Reviewing an antibody Fv against a bacterial pyridoxamine 5'-phosphate oxidase N-terminal domain-containing protein

The binder covers a surface of strands, loops and short helical stretches on this protein. Several acidic side chains lie across it, along with a lysine, a tryptophan and a small hydrophobic patch. All structures and binding effects described here come from computation rather than measurement.

Target sequence: MEEFKTAMGHLQEKFGNKDNLIGISTIALEPSTDGQPQPDARFVDAYYEDGAFYTVTYATTKKIQQITANPHVALCYVVDSFTATGRGENLGWVKAEKNLELAAKLREIFAEWYQDANNDEDPNTCILKVTLEQGLWNFPHEGRSTAIDFMAKTVVHKG

Starting design: VH: QVQLQQSGAELMKPGASVKISCKATGYTSDDSSIEWVKQRPGHGLEWIGEIIPFLGLTNYNEKFKGKATFTADTSSNTAYMQLSSLTSEDSAVYYCARLLRHYYIRKIYWGQGTSVTVSS VL: DIKMTQSPSSMYASLGERVTITCKASQDISNYLSWFQQKPGKSPKTLIYRTDRLMDGVPSRFSGSGSGQDYSLTISSLEYEDMGIYYCLQLYSSRLTFGSGTKLEIK

Numbering runs sequentially along each chain, without an antibody numbering scheme. Binder residues are marked VH or VL, and unmarked residues belong to the target. At the start, CDR-H1 lies against K18, D19, L21 and Y77, and CDR-H2 reaches L21, Y77 and V79. CDR-H3 meets D45, E112, W113 and D116, while VL adds contacts to D116. Each step modifies the working design, meaning the best one so far.

The first step pairs VH D30H with VH R98K. The aspartate, in CDR-H1, forms a salt bridge with K18, packs on L21, and hydrogen bonds to Y77 and the L21 backbone. The arginine, in CDR-H3, forms a salt bridge with E112. Predicted affinity falls sharply, and the pair is dropped. The variant has no reliable pose. Histidine lacks the negative charge that suits K18 and lysine has less reach than arginine, so either could be responsible.

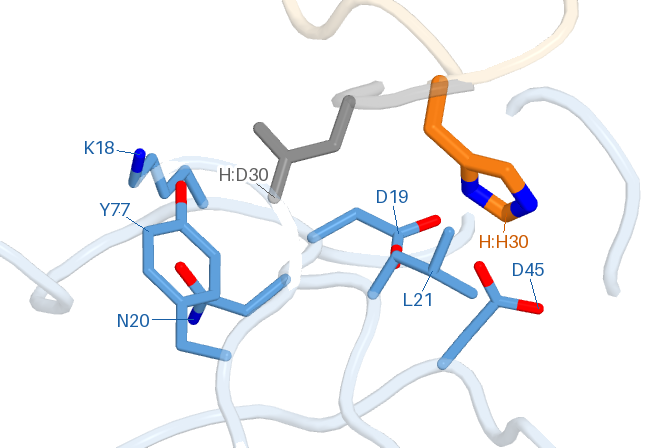
VH D30H is shown near K18, L21 and Y77, with the old side chain gray, the new one orange and target residues blue. In every panel, a dashed line is a polar contact in that particular model; the text counts only contacts that most of the models share.

VH L100H replaces a CDR-H3 leucine that packs against E112. Predicted binding is far worse than that of the working design. Histidine's contacts cannot be assigned with confidence, but a polar ring may be costly to bury where a hydrocarbon side chain sat.

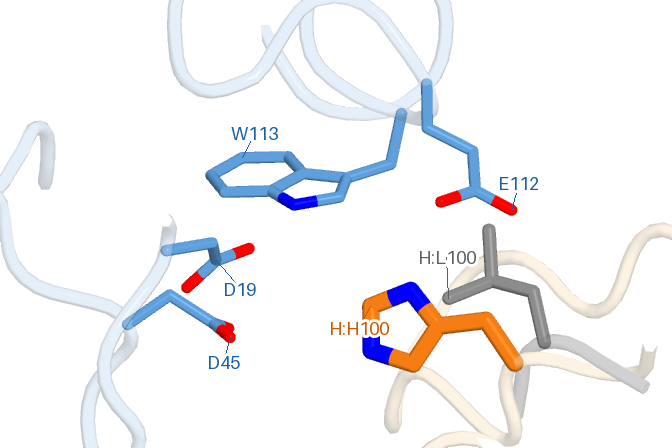
VH L100H is shown with D19, D45, E112 and W113.

The next step combines VH Y27D, L55F, L100F and Y104R. VH Y27 grazes N17 and E112, VH L55 has no steady contact, VH L100 rests on E112, and VH Y104 hydrogen bonds to the D116 backbone. The set yields a much looser binder in the prediction, with no dependable pose. An aspartate near E112 could be repelled, though four simultaneous replacements leave the cause open.

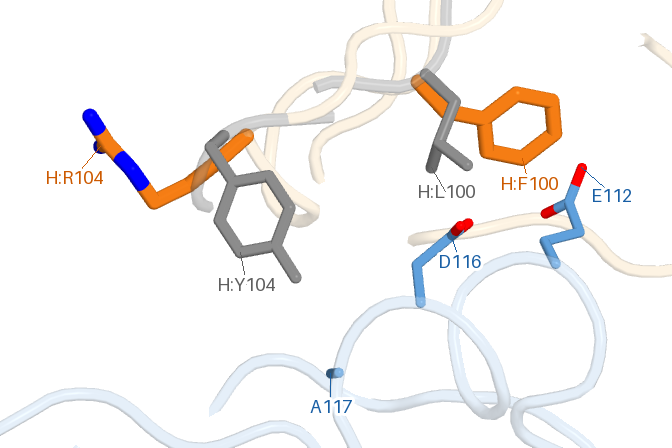
VH Y104R and L100F are laid onto the earlier pose beside E112, D116 and A117.

VH R98G and K107P both concern E112, which the arginine holds by a salt bridge and the lysine by a hydrogen bond to its backbone. The computed consequence for complex formation is a large loss, and the pose is uncertain. Two positive charges vanish from beside an acidic residue, and glycine and proline may also reshape CDR-H3.

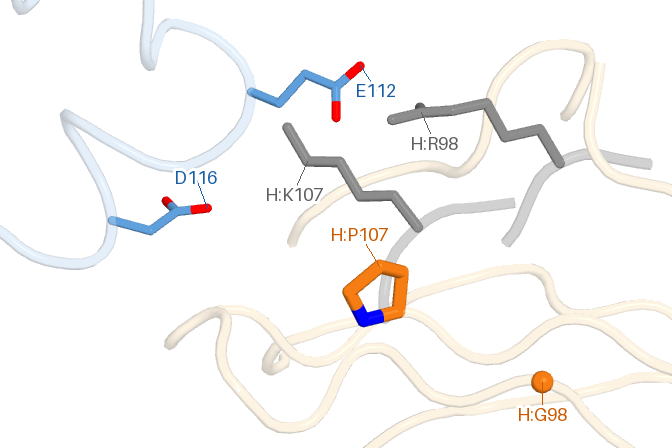
VH K107P and R98G are shown with E112 and D116.

VH Y27L, R98D, L100G and Y103W come next. The arginine and leucine both engage E112, while VH Y27 brushes N17 and E112 and VH Y103 brushes F43. This sequence is predicted to bind much more loosely and has no trustworthy placement. Charge reversal facing E112 and lost packing at VH 100 are plausible causes, though neither is isolated.

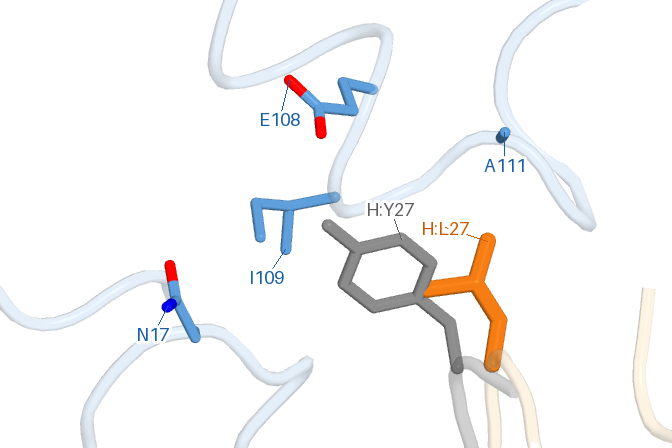
VH Y27L is laid onto the earlier pose near N17, E108, I109 and A111.

VH L100Q, H102I, Y103H and I105K all fall in CDR-H3. Besides the leucine on E112 and the tyrosine skimming F43, they involve VH H102, which hydrogen bonds to D45 and packs on W113, and VH I105, which packs on W113 and D116. Modelled affinity drops steeply, and no clear pose emerges. The set removes a hydrogen-bonding group and makes two hydrophobic contact residues polar, which probably disturbs the packing around W113.

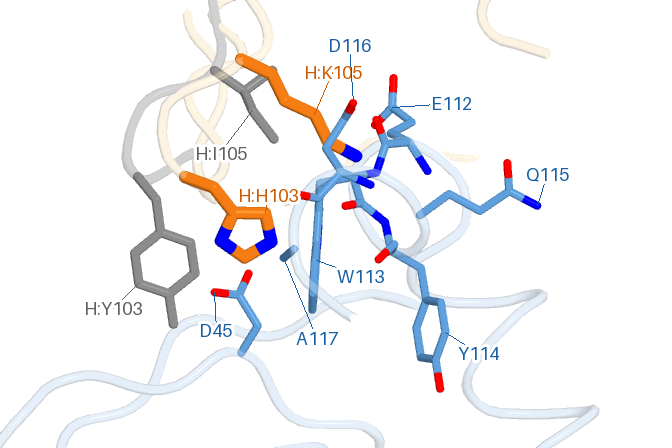
VH Y103H and I105K are laid onto the earlier pose near D45, W113 and D116.

Another step joins VH D31I, L100D and Y104H with VL Y49R. VH D31 sits near the like-charged D45, and VH L100 lies on E112. VH Y104 bonds to the D116 backbone, while the framework residue VL Y49 both packs on D116 and hydrogen bonds to it. Binding is expected to be far weaker than the working design's, and the new contacts are unresolved. Any relief near D45 may be outweighed by a new acid against E112 and the removal of both tyrosines from D116.

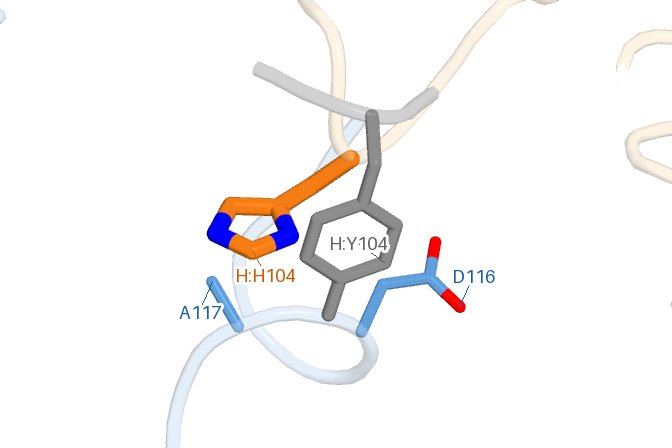
VH Y104H is laid onto the earlier pose beside D116 and A117.

VH D30V alone replaces the aspartate that links K18, L21 and Y77. It yields a looser predicted binder, again without a firm pose. Valine can supply neither the salt bridge nor the side-chain hydrogen bonds, which suggests that this site needs more than packing.

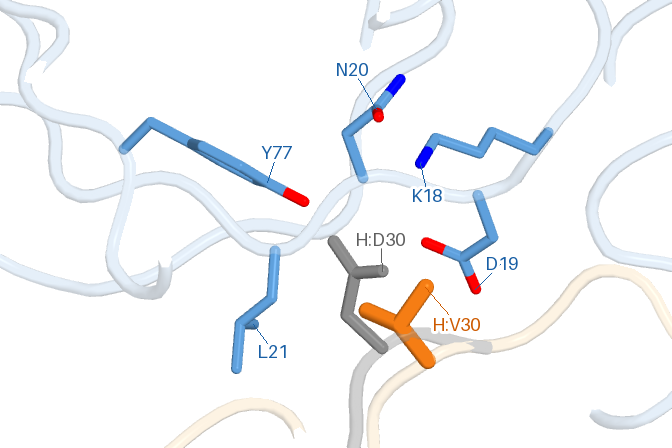
VH D30V is shown among K18, D19, N20, L21 and Y77.

VH S29D changes the neighboring serine, which packs against D19. The computed effect on the complex is a large loss. No pose is secure, but repulsion is a likely reason, since a third consecutive acid in CDR-H1 would face D19.

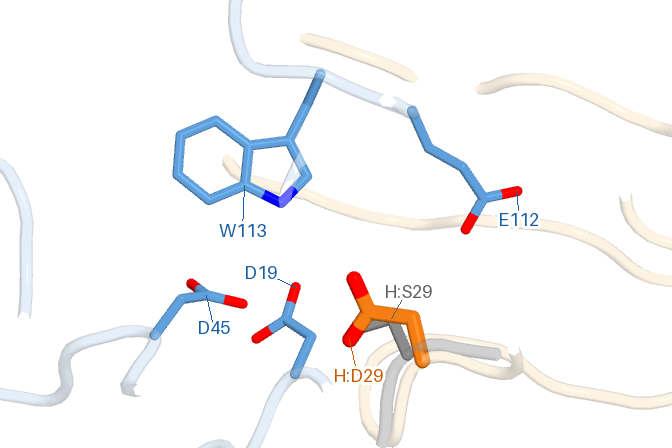
VH S29D is laid onto the earlier pose with D19, D45, E112 and W113.

VH R98Y puts an aromatic ring in place of the arginine that pairs with E112. The resulting sequence is predicted to bind more loosely and cannot be placed confidently. Tyrosine offers a hydrogen bond but no charge, so the salt bridge appears to matter. The starting sequence remains the working design.

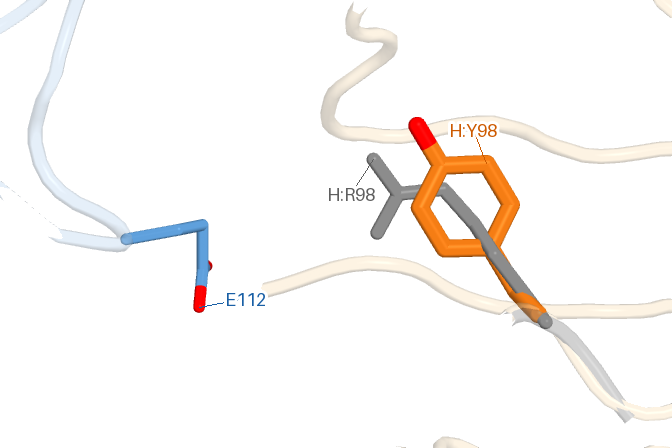
VH R98Y is shown beside E112.

VH F54V shrinks a CDR-H2 residue that packs on L21, Y77 and V79. Predicted affinity rises, and this becomes the working design. Valine keeps only the V79 contact, but other residues shift. VH D30 gains a backbone-to-backbone hydrogen bond with D19, VH L100 reaches W113, and VH Y27 hydrogen bonds to the target's K105, while VH Y109 loses its bond to E112. The smaller side chain may let the neighboring loops settle more closely.

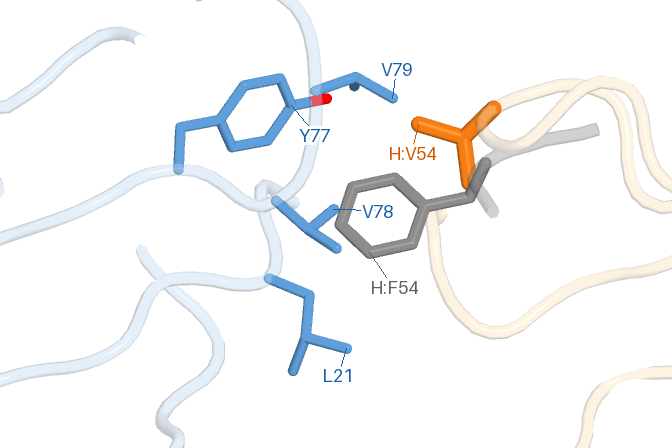
VH F54V is shown against L21, Y77, V78 and V79.

VH D31R and L100F follow together. The aspartate now lies near two like charges, D19 and D45, and the leucine packs on E112 and W113. Predicted binding is far better than that of the working design, and both are carried forward. Arginine packs against D45 and forms a salt bridge with it, apparently turning repulsion into attraction. Phenylalanine keeps both of leucine's partners with a broader nonpolar face. Their shares cannot be separated, but the earlier loss in a set containing VH L100F evidently did not rule that residue out.

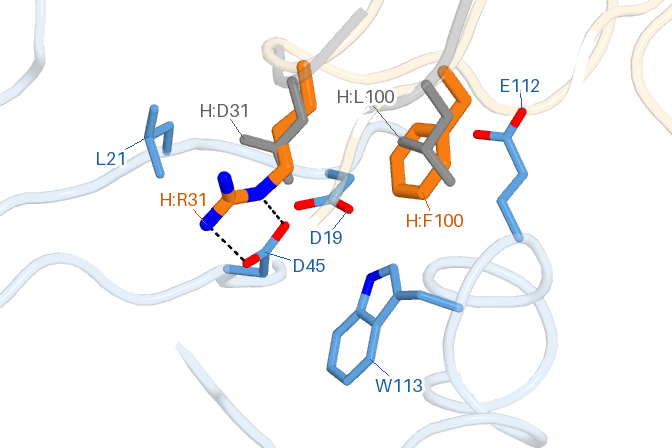
VH D31R and L100F are shown with D19, L21, D45, E112 and W113.

The next set is VH S29P, R31E, L55Y and R98N. The serine touches D19, the arginines pair with D45 and E112 respectively, and the leucine grazes V78 and V79. It yields a much looser modelled binder with no settled pose and is discarded. Giving up two salt bridges and returning an acid to the vicinity of D45 could explain this, although proline may also distort CDR-H1.

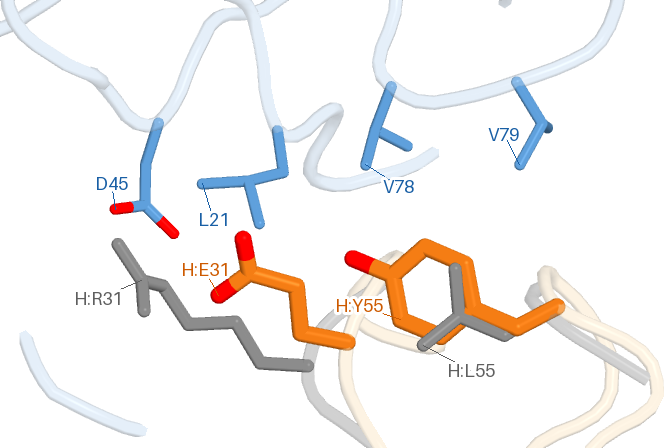
VH R31E and L55Y are laid onto the earlier pose near L21, D45, V78 and V79.

VH T28N, L55I and I105V are combined with VL Y32W. The threonine's backbone hydrogen bonds to that of D19, the leucine skims V78 and V79, and the isoleucine packs on W113 and D116. The CDR-L1 tyrosine has no lasting contact. The computed consequence is a gain, and all four are kept. VH N28 retains the backbone bond and adds packing on K18, VH I55 packs on V79, and VH V105 keeps both partners. VH Y27 moves onto A111 and E112, giving up N17, E108 and the target's K105. The added packing may account for the gain, though no replacement is isolated. VL W32 makes no steady contact, so the contacts do not explain any part it plays.

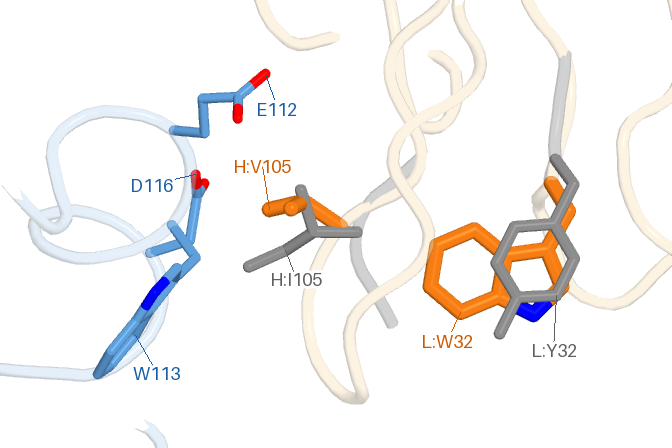
VH I105V and VL Y32W are shown with E112, W113 and D116.

The best design overall carries VH T28N, D31R, F54V, L55I, L100F and I105V with VL Y32W. It is predicted to bind far better than the start, with a confidently modelled interface.

Final design: VH: QVQLQQSGAELMKPGASVKISCKATGYNSDRSSIEWVKQRPGHGLEWIGEIIPVIGLTNYNEKFKGKATFTADTSSNTAYMQLSSLTSEDSAVYYCARLFRHYYVRKIYWGQGTSVTVSS VL: DIKMTQSPSSMYASLGERVTITCKASQDISNWLSWFQQKPGKSPKTLIYRTDRLMDGVPSRFSGSGSGQDYSLTISSLEYEDMGIYYCLQLYSSRLTFGSGTKLEIK

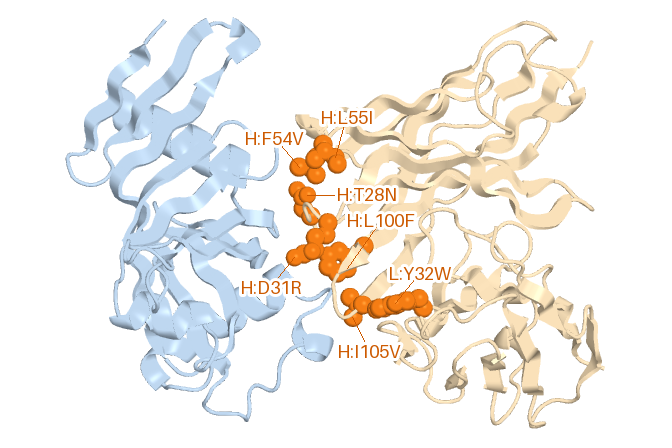
The whole final complex is shown with the target pale blue, the binder pale orange and side chains that differ from the start as orange spheres.

Against this target, the predictions favor charges matched site by site: aspartate at VH 30 for K18 and Y77, arginine at VH 98 for E112, and arginine at VH 31 for D45. They favor a nonpolar side chain at VH 100 against E112 and W113, with phenylalanine supported only alongside VH R31. Near V79, valine is preferred to phenylalanine at VH 54, and isoleucine fits at VH 55. The best model also keeps VH H102 on D45 and W113, VH V105 on W113 and D116, and VH Y104, VL Y49 and VL R53 around D116, though none is tested alone. The predictions argue against acids facing D19, D45 or E112, polar residues at VH 100, and giving up the salt bridges at VH 30 and 98.